# Substitutions in a minibinder against a lumazine-binding protein

The target is a lumazine-binding protein from Burkholderiales, possibly a single domain of it.

Target sequence: MEIDAISRALQIYFDVMYECDLEKFDLVFHPTSSLFTMKDGELSVRPFARYRSEIAARTPPKSVSQPRMDAILQIAVLSPEIAFAQVRVRLFEKVFIDNLNLLKFDGRWMIVAKIFHHARTIAAA

Starting minibinder sequence: NFEPTPEQKKMIEELERVAKESKNPEARAAAKIMLKNIPKLLRMDLVEAARLSKKEFKKAGLTPEGTKSVLIIFQKLTWF

Modelled complex:
């Protein structure tokens, strides 16, 4: 039950990455969310508003009909309102592993933290 | 002048290749526009730099379809 609801939210997340659709973005990213990674040994943080503006300006993978590599690798339900998911997403030649922390707000699972890793680069198509 | 990072240098080299060798005339023109402005574009917020470039392409009579491959080359700097 919770796993099915979380999986539906993750599917919307995959569609956001493929389409860069801001309505779908707002369905799955909570306004308090931030993205975190380490880039060349330095912390990188992108709050919700910054990431939303990046998505709005991004050329979507859909626009070049890019083959998708979406996968749900893990879901852990910690409580009826707290979950973790690990997913794979492709963005052009880059493949990312995203660790997503989710909370349930008014019956909807939403991402409040994304910590991600550029796992590999595939050959340009 | 500024000193580009290794990633920025790769991106500049890719734009230079498109400007010279692409069979798409709009892509060649878009790459030349970005190269002309590269020091400015790399010193500003990169999301806003991409938006400015789209505006300059439209001003030059170029289409979103004809220029998107060039935008992808530049926007790679925001994918980390």
């Amino acid at each position: 039950m919770e796993i099915d609801a979380i999986s539906r939210a993750l599917q919307i997340y995959f569609d956001v990455m493929y389409e860069c659709d801001l309505e779908k973005f707002d369905l799955v990213f909570h306004p308090t969310s931030s993205l975190f990674t380490m880039k060349d040994g330095e912390l990188s943080v992108r709050p919700f508003a910054r990431y939303r503006s990046e998505i709005a300006a991004r050329t979507p993978p859909k626009s070049v009909s890019q083959p998708r590599m979406d996968a749900i690798l893990q879901i852990a339900v910690l409580s009826p309102e707290i979950a973790f998911a690990q997913v794979r997403v492709r963005l052009f030649e880059k493949v990312f592993i995203d660790n997503l922390n989710l909370l349930k707000f008014d019956g909807r699972w939403m991402i409040v933290a994304k910590i991600f890793h550029h796992a590999r680069t595939i050959a340009a198509a | 002048n500024f000193e580009p990072t290794p990633e920025q240098k790769k991106m500049i080299e890719e734009l230079e290749r498109v400007a010279k060798e692409s069979k798409n005339p709009e892509a060649r023109a878009a790459a030349k526009i970005m190269l002309k402005n590269i020091p400015k574009l790399l010193r500003m917020d990169l999301v806003e730099a991409a938006r400015l470039s789209k505006k300059e392409f439209k001003k030059a009579g170029l289409t979103p379809e004809g220029t998107k491959s060039v935008l992808i080359i530049f926007q790679k700097l925001t994918w980390f």

All structures and binding effects described here are computed predictions, and none has been measured.

## The binder's tail and the surface around target Lys39

Trial 1 makes the substitution p.Glu7Asp in helix 1 of the binder, where Glu7 forms a salt bridge with target Lys39. Predicted binding is essentially unchanged, so the starting design remains the parent sequence, the best design so far and the basis for the next trial. Asp7 makes the same salt bridge, which suggests that the flexible lysine can accommodate a shorter acid.

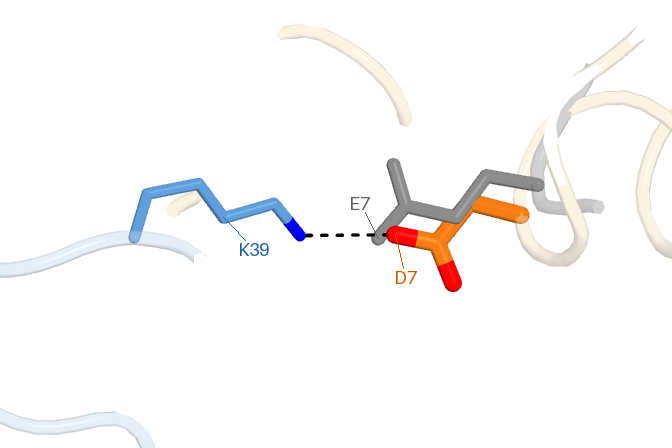
The p.Glu7Asp substitution beside target Lys39, with the old side chain in gray, the new one in orange and the target in blue. These views use one predicted model apiece and draw its polar contacts as dashes; only those that persist from model to model count as bonds in the text.

Trial 2 combines p.Trp79Tyr and p.Phe80His in the binder's C-terminal loop. Trp79 rests on target Leu91 and Phe92, and Phe80 on target Lys39, while their backbones hydrogen-bond to target Lys94 and Arg46, respectively. The modelled interface improves, and both substitutions enter the parent sequence.

The binder shifts on the target. Tyr79 now lies against target Lys39, Ser44, Arg46 and Phe116, with a backbone hydrogen bond to Arg58. His80 settles among target Met17, Val89, Leu91, Phe96, Lys114 and Phe116. Its side chain hydrogen-bonds to target Tyr13, Asp98 and Lys114, and its backbone to Tyr51 and Arg58. Elsewhere, binder Ile72 gains target Val64, and binder Gln75 loses a hydrogen bond to target Ala57. A compact ring with polar nitrogens plausibly suits this pocket of mixed hydrophobic and polar groups, although neither substitution can be credited alone.

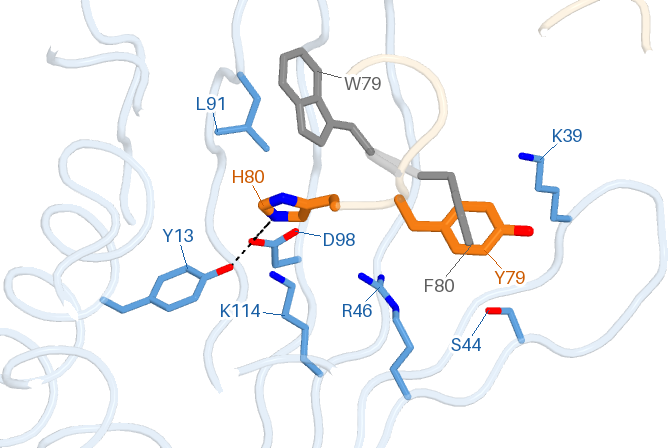
The p.Trp79Tyr and p.Phe80His substitutions, with the old binder laid onto the new pose, among target Tyr13, Lys39, Ser44, Arg46, Leu91, Asp98 and Lys114.

Trial 3 pairs p.Glu7Arg with p.Tyr79Glu. In the shifted pose, Glu7 forms salt bridges with target Lys39 and Lys94, and Tyr79 touches target Lys39, Ser44, Arg46 and Phe116. The calculation shows no clear preference, and the parent sequence stays. Glu79 forms salt bridges with target Lys39 and Arg46 and a hydrogen bond with Ser44, whereas Arg7 brings a positive charge close to both lysines. A gain and a penalty may cancel on this basic surface, or neither position may matter much.

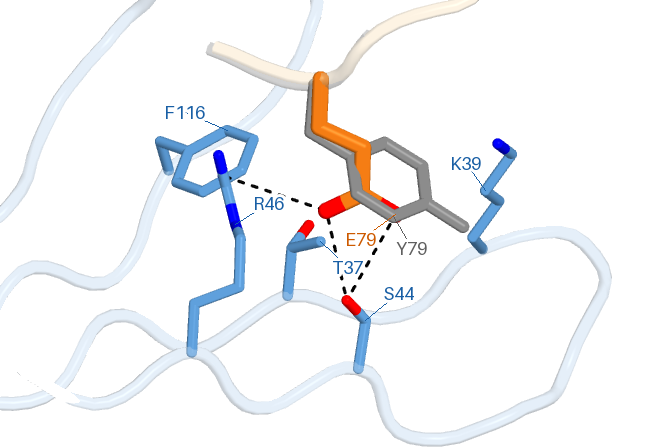
The p.Tyr79Glu substitution near target Thr37, Lys39, Ser44, Arg46 and Phe116.

## Helix 4 and neighbouring contacts

Trial 4 introduces p.Glu7Leu, p.Leu71Ala, p.Lys76Ile and p.Leu77His. Glu7 pairs with the two target lysines, while Leu71 and Leu77 only graze target Thr59 and Lys39, respectively. Lys76 lies against target Glu93 and forms a salt bridge with it. The combination is expected to hurt binding and is set aside.

Ile76 touches target Phe92 and Glu93 and keeps a backbone hydrogen bond to Lys94, but the salt bridges from binder positions 7 and 76 are gone. Neither Leu7 nor His77 stays in contact with the target. Binder Ile72 also loses target Val64, and binder Tyr79 loses target Arg46 and Arg58. The missing charge pairs are a plausible cause, though the effects cannot be separated.

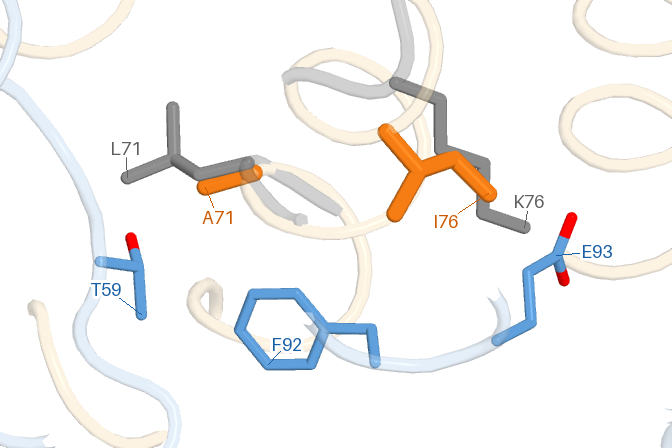
The p.Lys76Ile and p.Leu71Ala substitutions with target Thr59, Phe92 and Glu93.

Trial 5 makes p.Lys68Arg and p.Leu77Tyr, both in helix 4. Lys68 runs along target Ser63 and Val64 and hydrogen-bonds to the Ser63 backbone, and Leu77 brushes target Lys39. The pair is predicted to weaken binding and is not kept.

Arg68 touches target Thr59 and Ser63 without that hydrogen bond, and Tyr77 hardly reaches target Lys94. Binder Glu14 comes close to the like charge of target Glu93, and binder Glu7, Tyr79 and His80 lose target Lys39, Arg46 and Val89, respectively. Keeping a positive charge at position 68 is apparently not enough to preserve the fit in this combination.

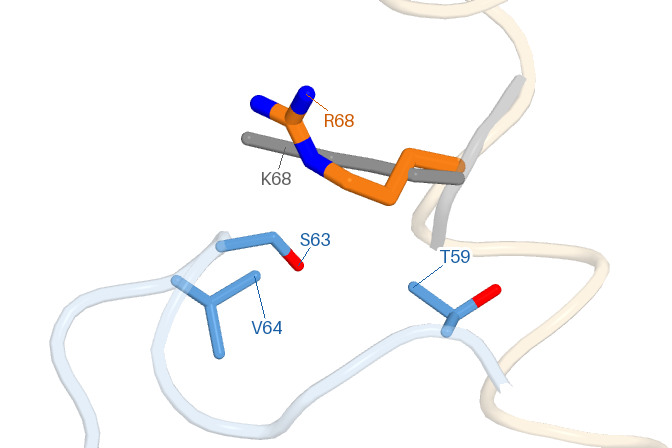
The p.Lys68Arg substitution beside target Thr59, Ser63 and Val64.

Trial 6 combines p.Val47Ile in helix 3 with p.Ile72Val in helix 4. Val47 touches target Ser53 and Glu54, and Ile72 sits among target Thr59, Val64 and Phe92. The calculation strongly disfavors the pair, and the parent sequence is retained. The binder can no longer be placed reliably, so no contacts are available to explain the result. Adding one carbon at one site and removing one at the other may upset a close fit.

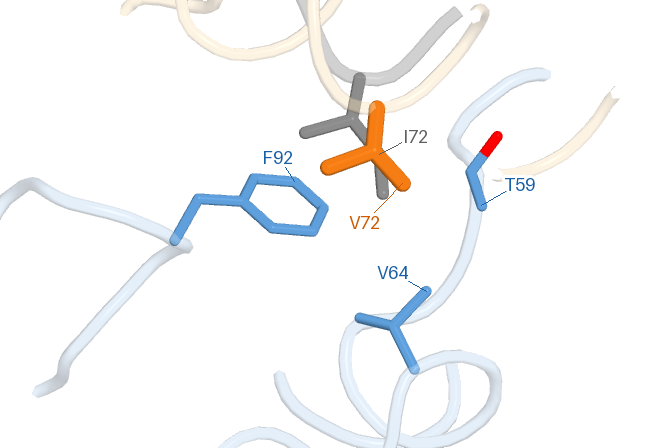
The p.Ile72Val substitution with target Thr59, Val64 and Phe92.

Trial 7 makes p.Ile72Gln alone, replacing the side chain that sits among target Thr59, Val64 and Phe92. Binding is predicted to weaken sharply, and the substitution is dropped. No dependable bound arrangement emerges. The likely reason is that a polar amide, which is costly to remove from water, is a poor replacement for a branched hydrocarbon on this largely nonpolar patch.

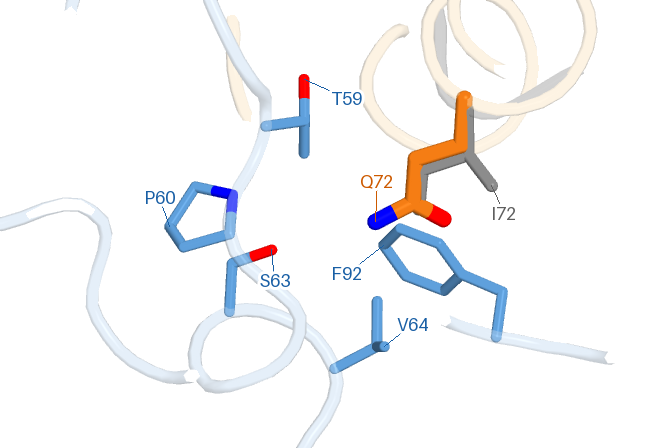
The p.Ile72Gln variant laid onto the earlier design's pose, near target Thr59, Pro60, Ser63, Val64 and Phe92.

## The terminal pocket and the adjoining helices

Trial 8 joins p.Ile72Val to p.His80Ile. Ile72 occupies the patch at target Phe92, and His80 fills the pocket, hydrogen-bonding to target Tyr13, Asp98 and Lys114. The modelled interface deteriorates, so neither substitution is carried forward.

Val72 keeps the same partners as isoleucine. Ile80 retains the pocket's packing contacts and makes backbone hydrogen bonds to target Tyr51 and Lys114, but its side chain can form none. Nearby contacts rearrange, with gains for binder Gln75 and Tyr79 and losses at target Lys39 and Arg46. Losing histidine's polar bonds is the most evident explanation, though it is not isolated. Since Val72 is compatible with a defined pose here, it probably does not account for trial 6 by itself.

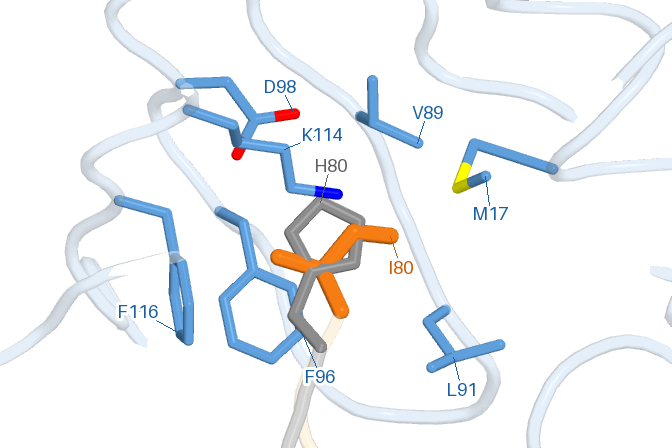
The p.His80Ile substitution among target Met17, Val89, Leu91, Phe96, Asp98, Lys114 and Phe116.

Trial 9 introduces p.Val47Asn, p.Lys68Phe, p.Gln75Thr and p.His80Asp. Val47 touches target Ser53 and Glu54, Lys68 bonds to target Ser63, and His80 occupies the pocket. Gln75 lies against target Arg58 and hydrogen-bonds to the Thr59 backbone. This set is expected to hurt binding severely and is discarded. The binder's position becomes uncertain. Several hydrogen-bonding side chains change together, and Asp80 would bring a negative charge near target Asp98, so more than one cause is plausible.

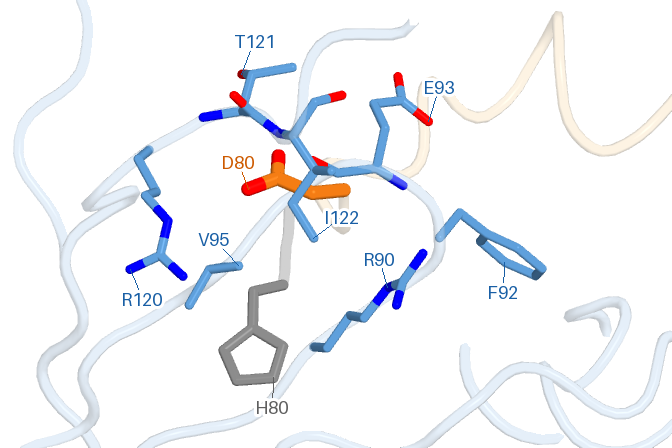
The p.His80Asp substitution, with the variant laid onto the earlier design's pose, shown with target Arg90, Phe92, Glu93, Val95 and Arg120.

Trial 10 makes p.Lys76Tyr and p.Tyr79Leu. Lys76 forms the salt bridge with target Glu93, and Tyr79 spans target Lys39, Ser44, Arg46 and Phe116. The pair is disfavored by the calculation, leaving the parent sequence as it is. Tyr76 rests on target Glu93 and Lys94 and keeps its backbone hydrogen bond, but has no charge to offer. Leu79 makes only glancing contact with target Arg58 and Phe96. Both the lost salt bridge and the reduced packing may contribute.

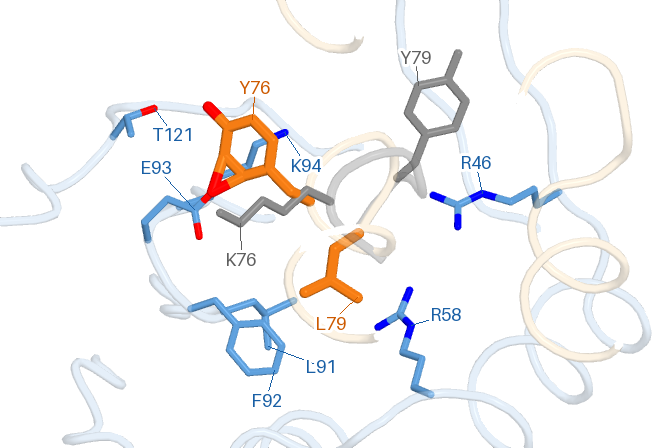
The p.Tyr79Leu and p.Lys76Tyr substitutions near target Arg46, Arg58, Leu91, Phe92, Glu93 and Lys94.

Trial 11 combines p.Gln75Tyr and p.His80Leu. Gln75 contacts target Arg58 and the Thr59 backbone, while His80 supplies packing and hydrogen bonds in the pocket. The modelled interface deteriorates greatly, and the pair is not adopted. The model finds no trustworthy placement for the binder. Leucine lacks histidine's polar atoms, but so does the isoleucine that retains a pose in trial 8, which hints that the bulky Tyr75 adds a penalty.

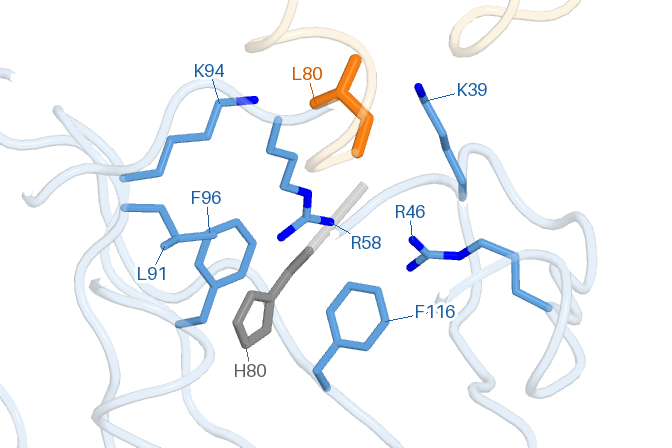
The p.His80Leu substitution, with the variant laid onto the earlier design's pose, near target Lys39, Arg46, Arg58, Leu91, Phe96 and Phe116.

## Helices 3 and 4 along target Ala57 to Val64

Trial 12 makes p.Leu46Phe in helix 3, where binder Leu46 has no persistent contact with the target. The substitution is predicted to strengthen binding and joins the parent sequence. Phe46 lies against target Ala57 and Arg58, and the adjacent binder Val47 now also reaches Ala57. The larger, flat ring probably closes a gap that leucine leaves, meeting the alanine methyl group and the long arginine side chain.

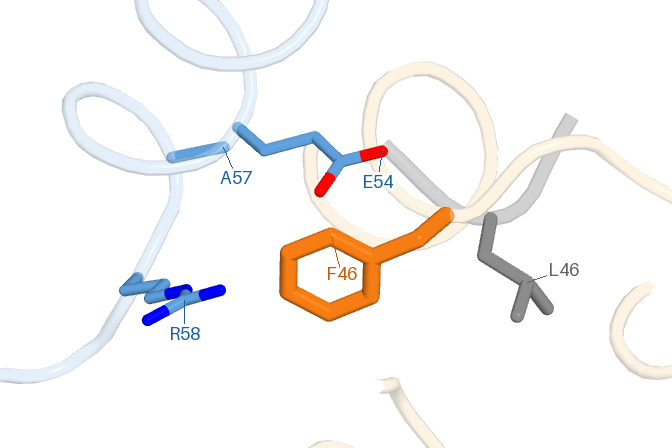
The p.Leu46Phe substitution beside target Glu54, Ala57 and Arg58.

Trial 13 reverses a charge with p.Lys68Glu. Lys68 touches target Ser63 and Val64 and donates a hydrogen bond to the Ser63 backbone. The change is expected to hurt, and lysine stays. Glu68 touches only target Thr59. A carboxylate cannot donate a hydrogen bond to a backbone carbonyl, and arginine also loses this bond in trial 5, so lysine's geometry may matter as well as its charge.

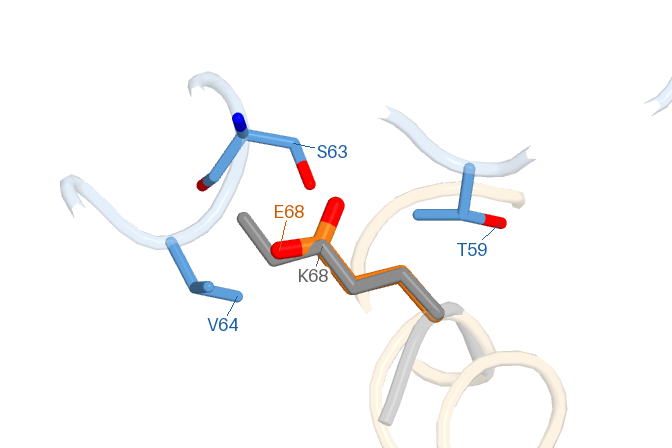
The p.Lys68Glu substitution with target Thr59, Ser63 and Val64.

Trial 14 places p.Leu71Pro in helix 4, at a residue that only skims target Thr59. It is heavily disfavored by the calculation and is not retained. The bound position is no longer well defined. So slight a contact hardly explains the effect. More likely proline, which lacks a backbone amide hydrogen, distorts the helix carrying binder Lys68, Ile72, Gln75 and Lys76.

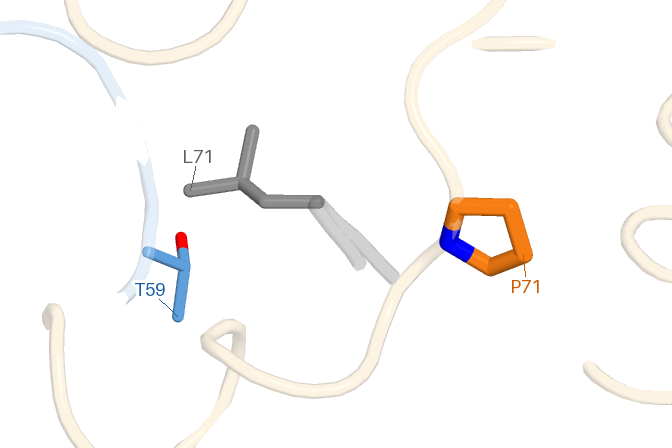
The p.Leu71Pro variant laid onto the earlier design's pose, beside target Thr59.

Trial 15 introduces p.Phe46Val, p.Ser53Val, p.Lys54Phe and p.Lys76Asn. Phe46 covers target Ala57 and Arg58, while binder Ser53 has no regular partner on the target. Lys54 hydrogen-bonds to the backbone of target Ala57, and Lys76 pairs with target Glu93. Predicted binding weakens greatly, and the parent sequence stands. No reliable complex is obtained. Removing an aromatic contact, a hydrogen-bond donor and a salt bridge together may be too much, but the share of each is unknown.

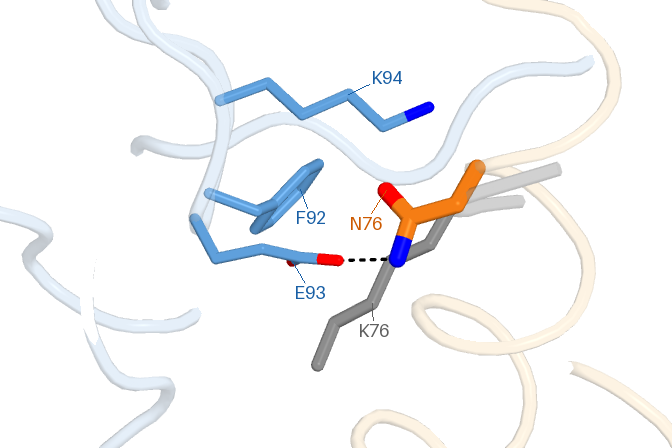
The p.Lys76Asn substitution near target Phe92, Glu93 and Lys94.

Trial 16 makes p.Gln75Arg alone, where Gln75 lies against target Arg58 and hydrogen-bonds to the Thr59 backbone. It is expected to hurt binding greatly and is left out. The model cannot settle on a bound position. Arginine would put a positive charge beside target Arg58, and it may also be too long. The variants containing neutral Thr75 or Tyr75 fare similarly, which is consistent with a need for glutamine's size and amide, although both carry other substitutions.

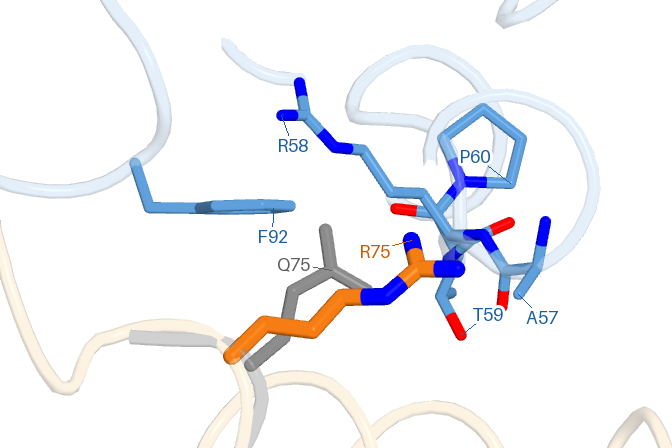
The p.Gln75Arg variant laid onto the earlier design's pose, near target Ala57, Arg58, Thr59, Pro60 and Phe92.

Trial 17 combines p.Met11Ala and p.Glu21Asn in helix 1 with p.Ser69His and p.Phe74Trp in helix 4. None of the original residues touches the target consistently. The set is expected to help, and all four substitutions are kept. His69 reaches target Val64, and binder Gln75 gains packing against target Thr59, while Ala11, Asn21 and Trp74 make no lasting target contact. His69 offers the most direct explanation, but the others could act through the binder's fold, and none is tested alone.

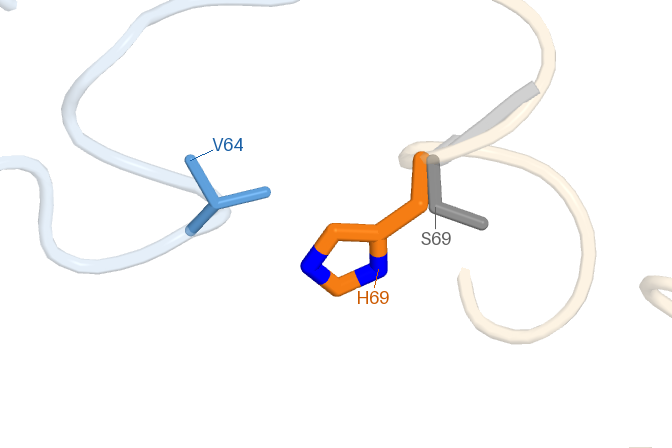
The p.Ser69His substitution beside target Val64.

## The whole interface

The best design comes from trial 17 and carries p.Met11Ala, p.Glu21Asn, p.Leu46Phe, p.Ser69His, p.Phe74Trp, p.Trp79Tyr and p.Phe80His. The calculation strongly favors it over the starting design and models its interface with confidence.

Final sequence: NFEPTPEQKKAIEELERVAKNSKNPEARAAAKIMLKNIPKLLRMDFVEAARLSKKEFKKAGLTPEGTKHVLIIWQKLTYH

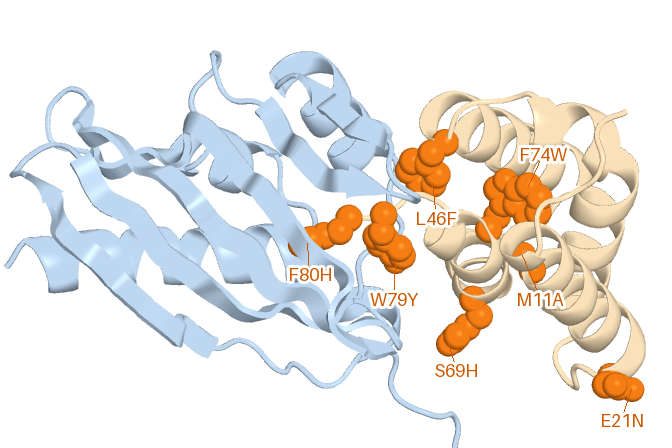
The whole final complex, with the target in pale blue, the binder in pale orange and side chains that differ from the start as orange spheres.

The predictions favor histidine at binder position 80. In the final model it packs among target Met17, Val89, Leu91, Phe96 and Phe116 and hydrogen-bonds to Asp98 and Lys114. Binder positions 7 and 79 appear less decisive, and neither is among the final contacts.

Along helix 4, the favored side chains are lysine at 68 for the backbone of target Ser63, a branched hydrophobe at 72 for target Thr59, Val64 and Phe92, glutamine at 75 for target Arg58 and Thr59, and lysine at 76 for target Glu93. His69 may add useful packing against target Val64. On helix 3, the predictions favor an aromatic ring at 46 against target Glu54, Ala57 and Arg58, with Val47 packing alongside and Lys54 bonding to the backbone of target Ala57.

The calculations argue most directly against a polar amide at 72, arginine at 75, an acid at 68 and proline within helix 4. Aliphatic or acidic residues at 80 and uncharged residues at 76 also look best avoided, although that evidence comes only from combined substitutions.